How does a small helical protein grip a surface that mixes oily side chains with charged and hydrogen-bonding ones? It has to cover the nonpolar parts without leaving polar groups stranded, cut off from both water and a partner. Here the target is bacterial biotin carboxylase, and the binder is a 69-residue minibinder. Every structure and binding effect below is a model's prediction, and experiments might show something different.

Target sequence: MIKKILIANRGEIAVRILRACHELRVSVAVVYSQPDRGALHVRYADEAYSLGSGPIKDTYLNMDKIIAKKCSAEAIHPGYGFLSENRDFAEICQRKGLVFIGPHWREPPVHGPKDSNPRFHG

Starting binder: EVEKVRKQAAAAHKNVKKVQKRLNAIKEPKTSPRWINTKREKKSALQRFGYLIQKLAELREEDKERRAQ

Modelled complex:
């Protein structure tokens, strides 16, 4: 069964991750706010879910809305910024059985479980 | 370099599928060590796959910018 990844970001960040997923024939779901309803990441995704209208705190930074759109995804890729460094979001993903894929612009320590506090997560 | 990372990502994707098959075959309850360890292995496999996807996306962007210059 092909895994589905939910990309919790927008714009060029989401498109770059989406294209890499599609190269490997992995299904991609995205989220979007109302102003972004015609954006490229929405048009290229296999599934797209509205976060509604409002400021970024009520859309792309709203953890509850994004988690409600998990849509059978096995993992969430937050891209850069937004929720990518949010410890509460990573914890919520764990509680819901979703794998949080953090961007790693520094390679993580080899098998460093307890030193993976939110500052180094991801 | 890009093709190497793409092959690594494809192998990581296959590994996720393999671990999922093992997880699906476990008859023991979700509290058992076998189930818990296999679930942890799936999480690690997905994280490695996601890292490779990110790396591939970065390499594709670097190549695109180089060709545009």
């Amino acid at each position: 069964m092909i895994k589905k990844i939910l990309i919790a970001n927008r714009g060029e960040i989401a498109v770059r991750i989406l294209r890499a997923c599609h190269e490997l024939r992995v299904s991609v779901a995205v989220v979007y706010s109302q102003p972004d309803r015609g954006a490229l990441h929405v048009r290229y995704a296999d599934e797209a879910y509205s976060l509604g209208s409002g400021p970024i705190k009520d859309t792309y930074l709203n953890m509850d809305k994004i988690i409600a759109k998990k849509c059978s995804a096995e993992a969430i890729h937050p891209g850069y910024g937004f929720l990518s460094e949010n410890r509460d979001f990573a914890e919520i993903c764990q509680r819901k059985g979703l794998v949080f894929i953090g961007p790693h612009w520094r390679e993580p320590p080899v098998h460093g479980p307890k030193d993976s506090n939110p500052r180094f997560h991801g | 370099e890009v093709e190497k990372v793409r092959k690594q990502a494809a192998a990581a994707h296959k590994n996720v599928k393999k671990v999922q098959k093992r997880l699906n075959a476990i008859k023991e309850p979700k509290t058992s060590p076998r189930w818990i360890n296999t679930k942890r292995e799936k999480k690690s496999a997905l994280q490695r796959f996601g890292y490779l996807i990110q790396k591939l996306a970065e390499l594709r962007e670097e190549d695109k910018e180089r060709r545009a210059q």

Each candidate makes substitutions in the incumbent, the best binder so far, and is compared with it.

## Candidate 1

What does Lys42Leu/Tyr51Phe/Arg60Met do to the starting binder?

Computed binding goes down, and the complex cannot be modelled reliably. In the binder's second helix, Lys42 and Arg60 form salt bridges with target Glu74 and Glu23, while Tyr51 only grazes target Ile101. Uncharged replacements cannot keep those bridges, a plausible cause, though the three effects cannot be separated.

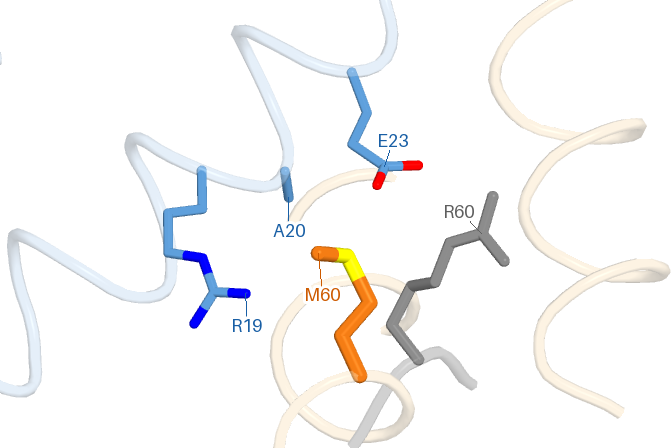
Arg60Met near target Arg19, Ala20 and Glu23, with the old side chain gray, the new one orange and target residues blue. Only one of the repeated predictions is pictured each time, with dashes for its possible hydrogen bonds; the text counts only contacts that most of the models share.

## Candidate 2

How does Glu58Asp/Glu61Gln fare?

It outperforms the starting binder in silico and becomes the incumbent. The shorter Asp58 keeps the hydrogen bond to target Tyr80 and adds a salt bridge with target Arg16. Neutral Gln61 gives up its predecessor's bridge to that arginine but still lies against it, and binder Gln54 gains contact with target Ile17. Position 58 may be the better place for the negative charge, although neither substitution is tested alone.

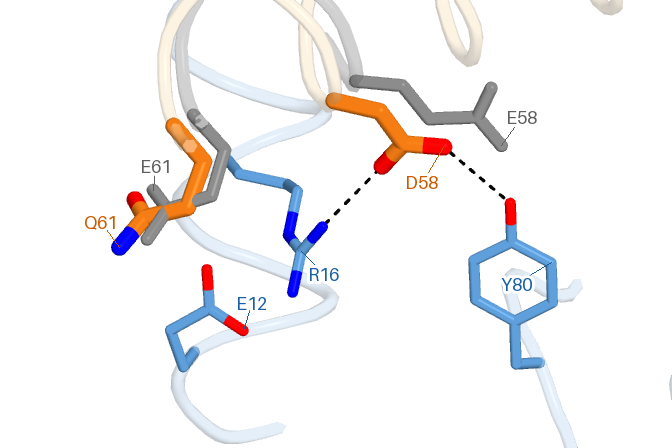
Glu58Asp and Glu61Gln with target Glu12, Arg16 and Tyr80.

## Candidate 3

What follows from Phe49Val/Lys55Asn?

Predicted affinity is lower. The Phe49 ring, on the second helix, covers target Ile5, Leu24 and Val26, whereas the smaller valine meets only target Ile2. Several other contacts go, including binder Asp58's salt bridge. Position 55 has no lasting contact in either form, so the missing ring is the likelier cause.

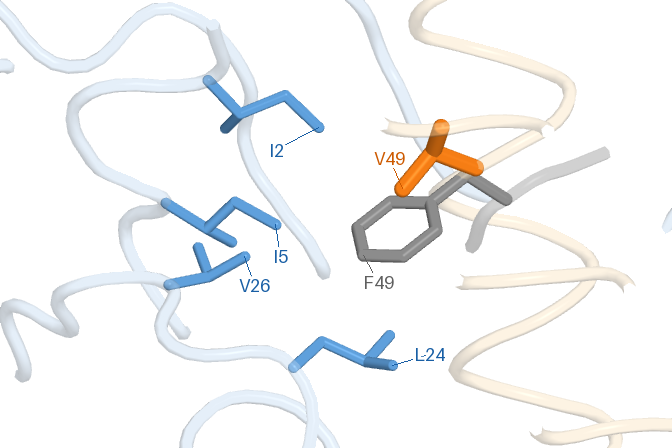
Phe49Val with target Ile2, Ile5, Leu24 and Val26.

## Candidate 4

What happens with Arg48Phe?

Computed binding is about the same, so the incumbent stays. Arg48 just brushes target Phe120, and phenylalanine finds no stable partner. Elsewhere, binder Ala9 gains contact with target Leu24 while binder Phe49 loses target Ile5. An aromatic ring seems to add little without a surface to cover.

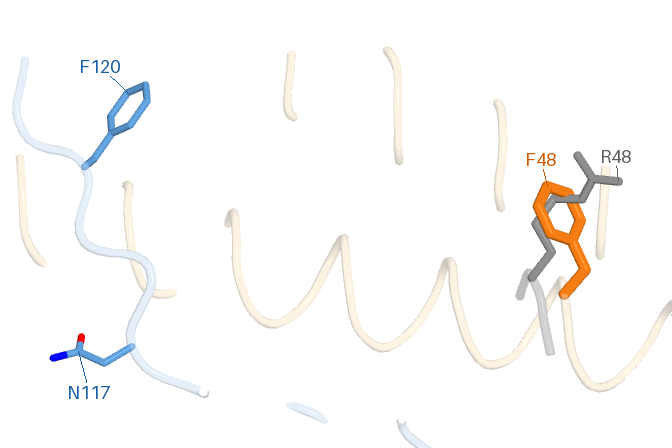
Arg48Phe near target Asn117 and Phe120.

## Candidate 5

Where does Lys21Arg/Ile53Val/Asp58Val leave the binder?

It underperforms by a wide margin in silico. Ile53 nestles against Ala20, Cys21 and Leu24 on a target helix, which valine, one carbon smaller, scarcely reaches. Val58 loses both the salt bridge to target Arg16 and the hydrogen bond to target Tyr80. Either loss could be costly, while position 21, on the first helix, stays out of steady contact.

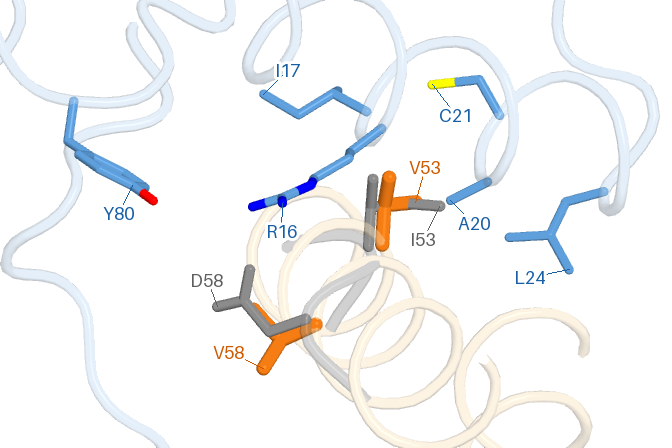
Ile53Val and Asp58Val with target Arg16, Ile17, Ala20, Cys21, Leu24 and Tyr80.

## Candidate 6

What is the effect of Arg48Lys?

Predicted affinity is essentially unchanged, and the substitution is not kept. Lysine preserves the positive charge and rests against target Trp105, where arginine only skims target Phe120. With phenylalanine also making little difference, position 48 appears tolerant.

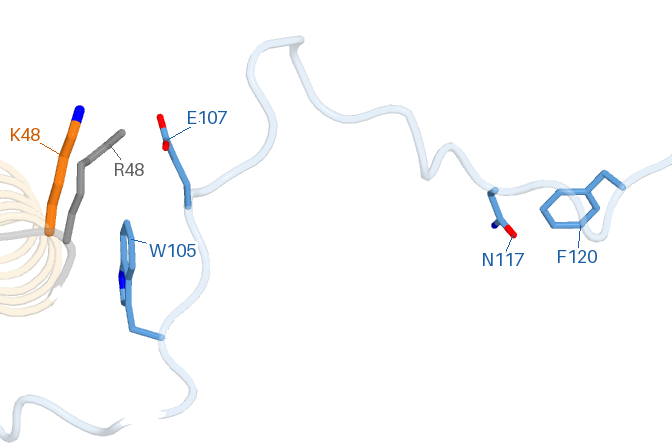
Arg48Lys near target Trp105, Glu107, Asn117 and Phe120.

## Candidate 7

How does Gln54Ile compare?

Computed binding goes down. Gln54, on the second helix, touches target Ile17, His77 and Tyr80 and hydrogen-bonds to the tyrosine. Isoleucine stays against both rings but loses the Ile17 contact and has no amide for hydrogen bonding. Nonpolar contact alone apparently falls short here.

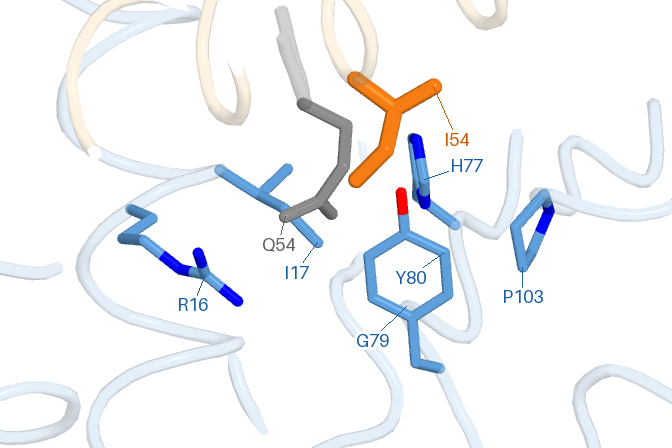
Gln54Ile with target Ile17, His77 and Tyr80.

## Candidate 8

What comes of Lys17Glu/Lys18Arg/Lys43Asp?

Predicted affinity is higher, making this the new incumbent. On the first helix, Glu17 reaches target Met1 where lysine has no regular partner, and position 18 remains uninvolved. On the second, Asp43 settles against target Val99, which Lys43 only grazes, and Leu46 gains target Glu74 and Ala75. A snugger fit may explain the gain, but no single substitution can be credited.

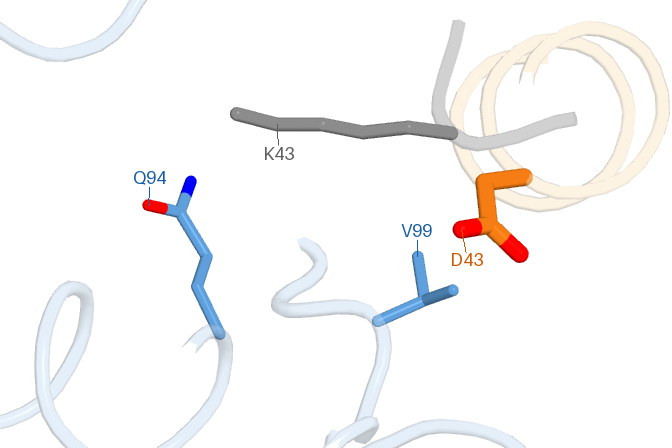
Lys43Asp with target Gln94 and Val99.

## Candidate 9

What does Leu56Arg do?

Computed binding goes down sharply. Leu56, on the second helix, covers target Ala20; arginine trades that contact for a salt bridge with target Glu23. Other contacts appear, but binder Ile53 loses target Leu24, Asp58 loses its salt bridge, and His13 loses its hydrogen bond to the target backbone. The new charge pair seems to come at the expense of the surrounding fit.

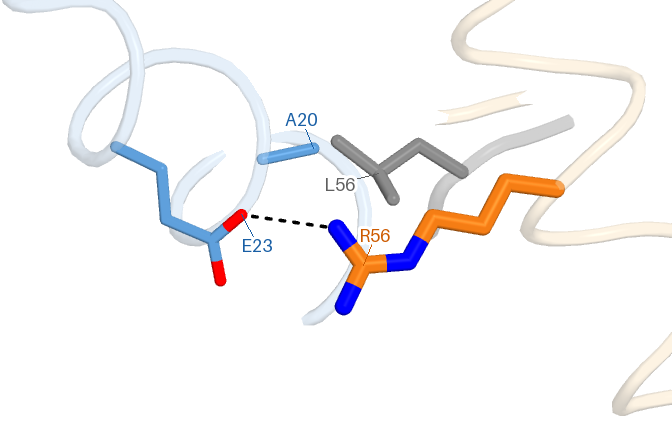
Leu56Arg with target Ala20 and Glu23.

## Candidate 10

How does the binder respond to Ser44Val/Ala57Arg?

Predicted affinity is far lower, and no dependable binding arrangement emerges. Ser44 has no consistent target contact, but Ala57 sits directly against target Arg16. An arginine there could bring both crowding and charge repulsion, making it the stronger suspect, though it is not tested alone.

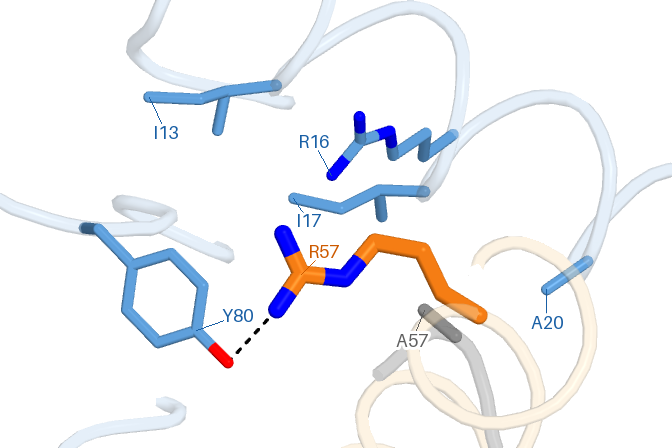
Ala57Arg with target Ile13, Arg16, Ile17, Ala20 and Tyr80.

## Candidate 11

What changes with Tyr51Asn?

It performs on a par with the incumbent in silico and is not carried forward. Tyrosine lightly touches target Ile101, and asparagine is similarly marginal along target Ile101, Gly102 and Pro103. Binder Gln47 swaps contact with target Val99 for a hydrogen bond to the backbone of target Phe100. The ring at 51 appears dispensable.

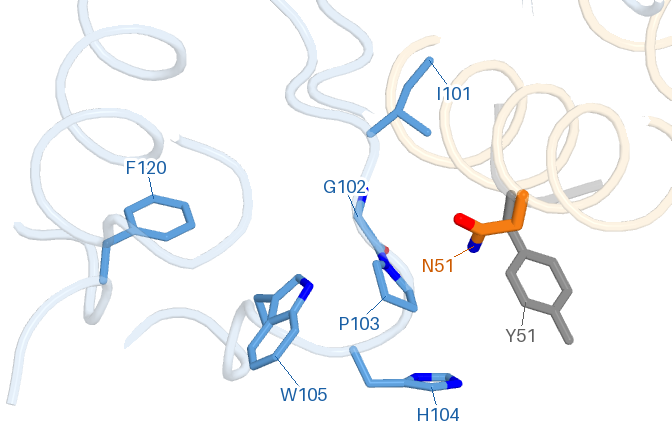
Tyr51Asn near target Ile101, Gly102, Pro103 and Trp105.

## Candidate 12

What is the result of Asp43Trp/Leu56Tyr?

The pair underperforms badly in silico. Trp43 keeps the contact with target Val99 and adds target Gln94, while Tyr56 keeps target Ala20 and hydrogen-bonds to target Glu23. Binder Gln61 also gains a hydrogen bond to target Glu12. However, binder Leu46 loses target Glu74 and Ala75, and binder Glu65 comes near the like charge of target Glu12. One or both bulky rings may shift the helix unfavorably.

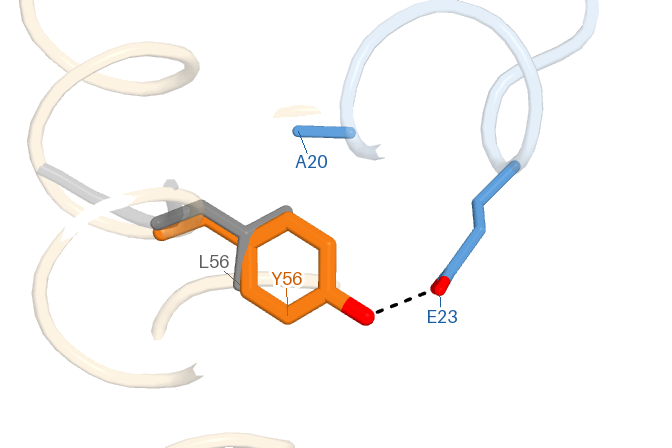
Leu56Tyr with target Ala20 and Glu23.

## Candidate 13

How does Ile53Phe/Leu56Asn turn out?

Computed binding drops steeply, and the binder's placement becomes uncertain. The original side chains, a helical turn apart, together cover the nonpolar patch around target Ala20. Phenylalanine may be too large for it and asparagine too polar, but there are no trustworthy new contacts to decide the matter.

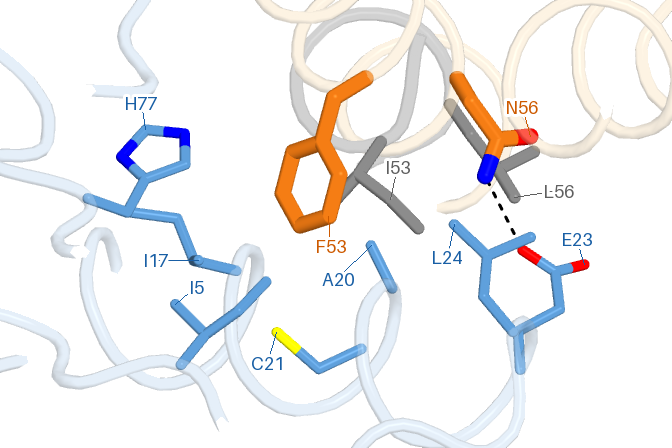
Ile53Phe and Leu56Asn with target Ile17, Ala20, Cys21, Glu23 and Leu24.

## Candidate 14

What about Gln54Val?

Predicted affinity is lower. Valine contacts target Ile17, His77 and Tyr80 but cannot make the glutamine's hydrogen bonds to the latter two. Binder His13 also loses its bond to the target backbone, though Gln47 gains one. Valine and isoleucine share the lack of a polar tip, which suggests that the amide is what matters.

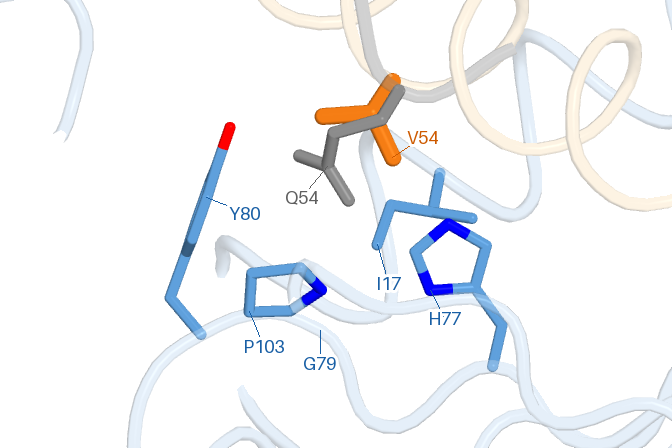
Gln54Val with target Ile17, His77 and Tyr80.

## Candidate 15

What does Tyr51Phe/Ile53Glu bring?

Computed binding goes down heavily, with no credible model of the complex. Position 51 is peripheral and tolerates asparagine, so suspicion falls mainly on Glu53. It would put a charge where isoleucine meets target Ala20, Cys21 and Leu24, none of which can compensate for the water it must shed.

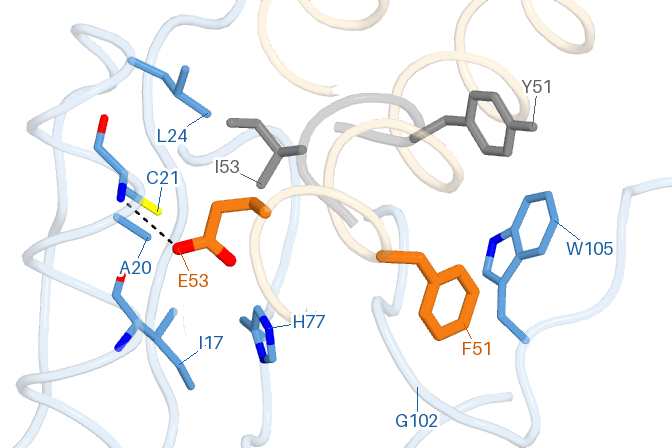
Tyr51Phe and Ile53Glu with target Ala20, Cys21, Leu24 and Trp105.

## Candidate 16

How does His13Lys perform?

It outperforms the incumbent in silico and replaces it. On the first helix, histidine and lysine alike lie against target Ile2 and Val26 and hydrogen-bond to the backbone of target Leu24. Lysine's flexibility might suit that bond, but the unchanged contacts do not explain the gain.

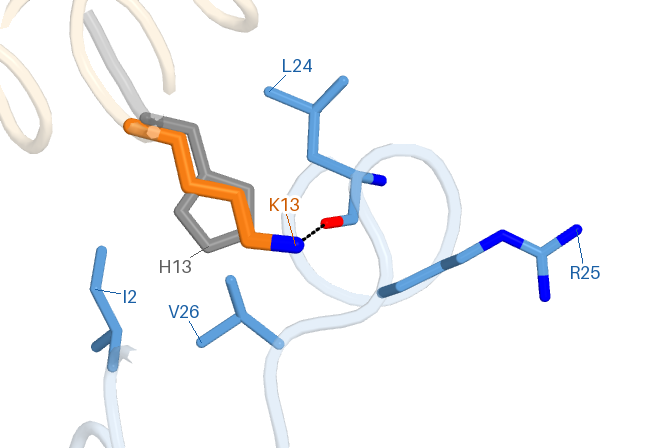
His13Lys with target Ile2, Leu24, Arg25 and Val26.

## The resulting binder

The best design carries His13Lys/Lys17Glu/Lys18Arg/Lys43Asp/Glu58Asp/Glu61Gln, and its predicted affinity is far higher than the starting binder's, with a confidently modelled interface.

Final binder: EVEKVRKQAAAAKKNVERVQKRLNAIKEPKTSPRWINTKREKDSALQRFGYLIQKLADLRQEDKERRAQ

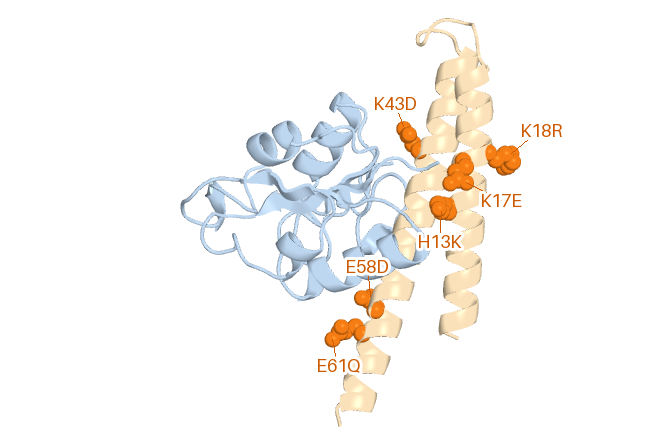
The final complex, with the target pale blue, the binder pale orange and the side chains that differ from the start as orange spheres.

## What does this target want from a binder?

The predictions favor a closely fitted nonpolar core on the binder's second helix: a ring at 49 over target Ile2, Ile5, Leu24 and Val26, and medium-sized aliphatic side chains at 53 and 56 around target Ala20. Leu46 extends this core toward target Val99, and position 57 probably needs to stay small.

Around the core, they favor matched polar groups: Gln54 bonding to target His77 and Tyr80, and Asp58 to target Arg16 and Tyr80, with Gln61 alongside. Binder Lys42 and Arg60 pair with target Glu74 and Glu23, though neither is tested alone. Lysine is preferred to histidine at 13, and Glu17, Arg18 and Asp43 are supported only as a group. Binder positions 48 and 51 allow some freedom.

They argue against a nonpolar residue at 54 and arginine at 56. Judging from combined substitutions, it is also prudent to avoid shrinking 49, resizing or charging 53, removing the acid at 58, or putting a large positive side chain at 57. In these models, a new salt bridge or hydrogen bond is no guarantee of improvement when the neighboring fit suffers.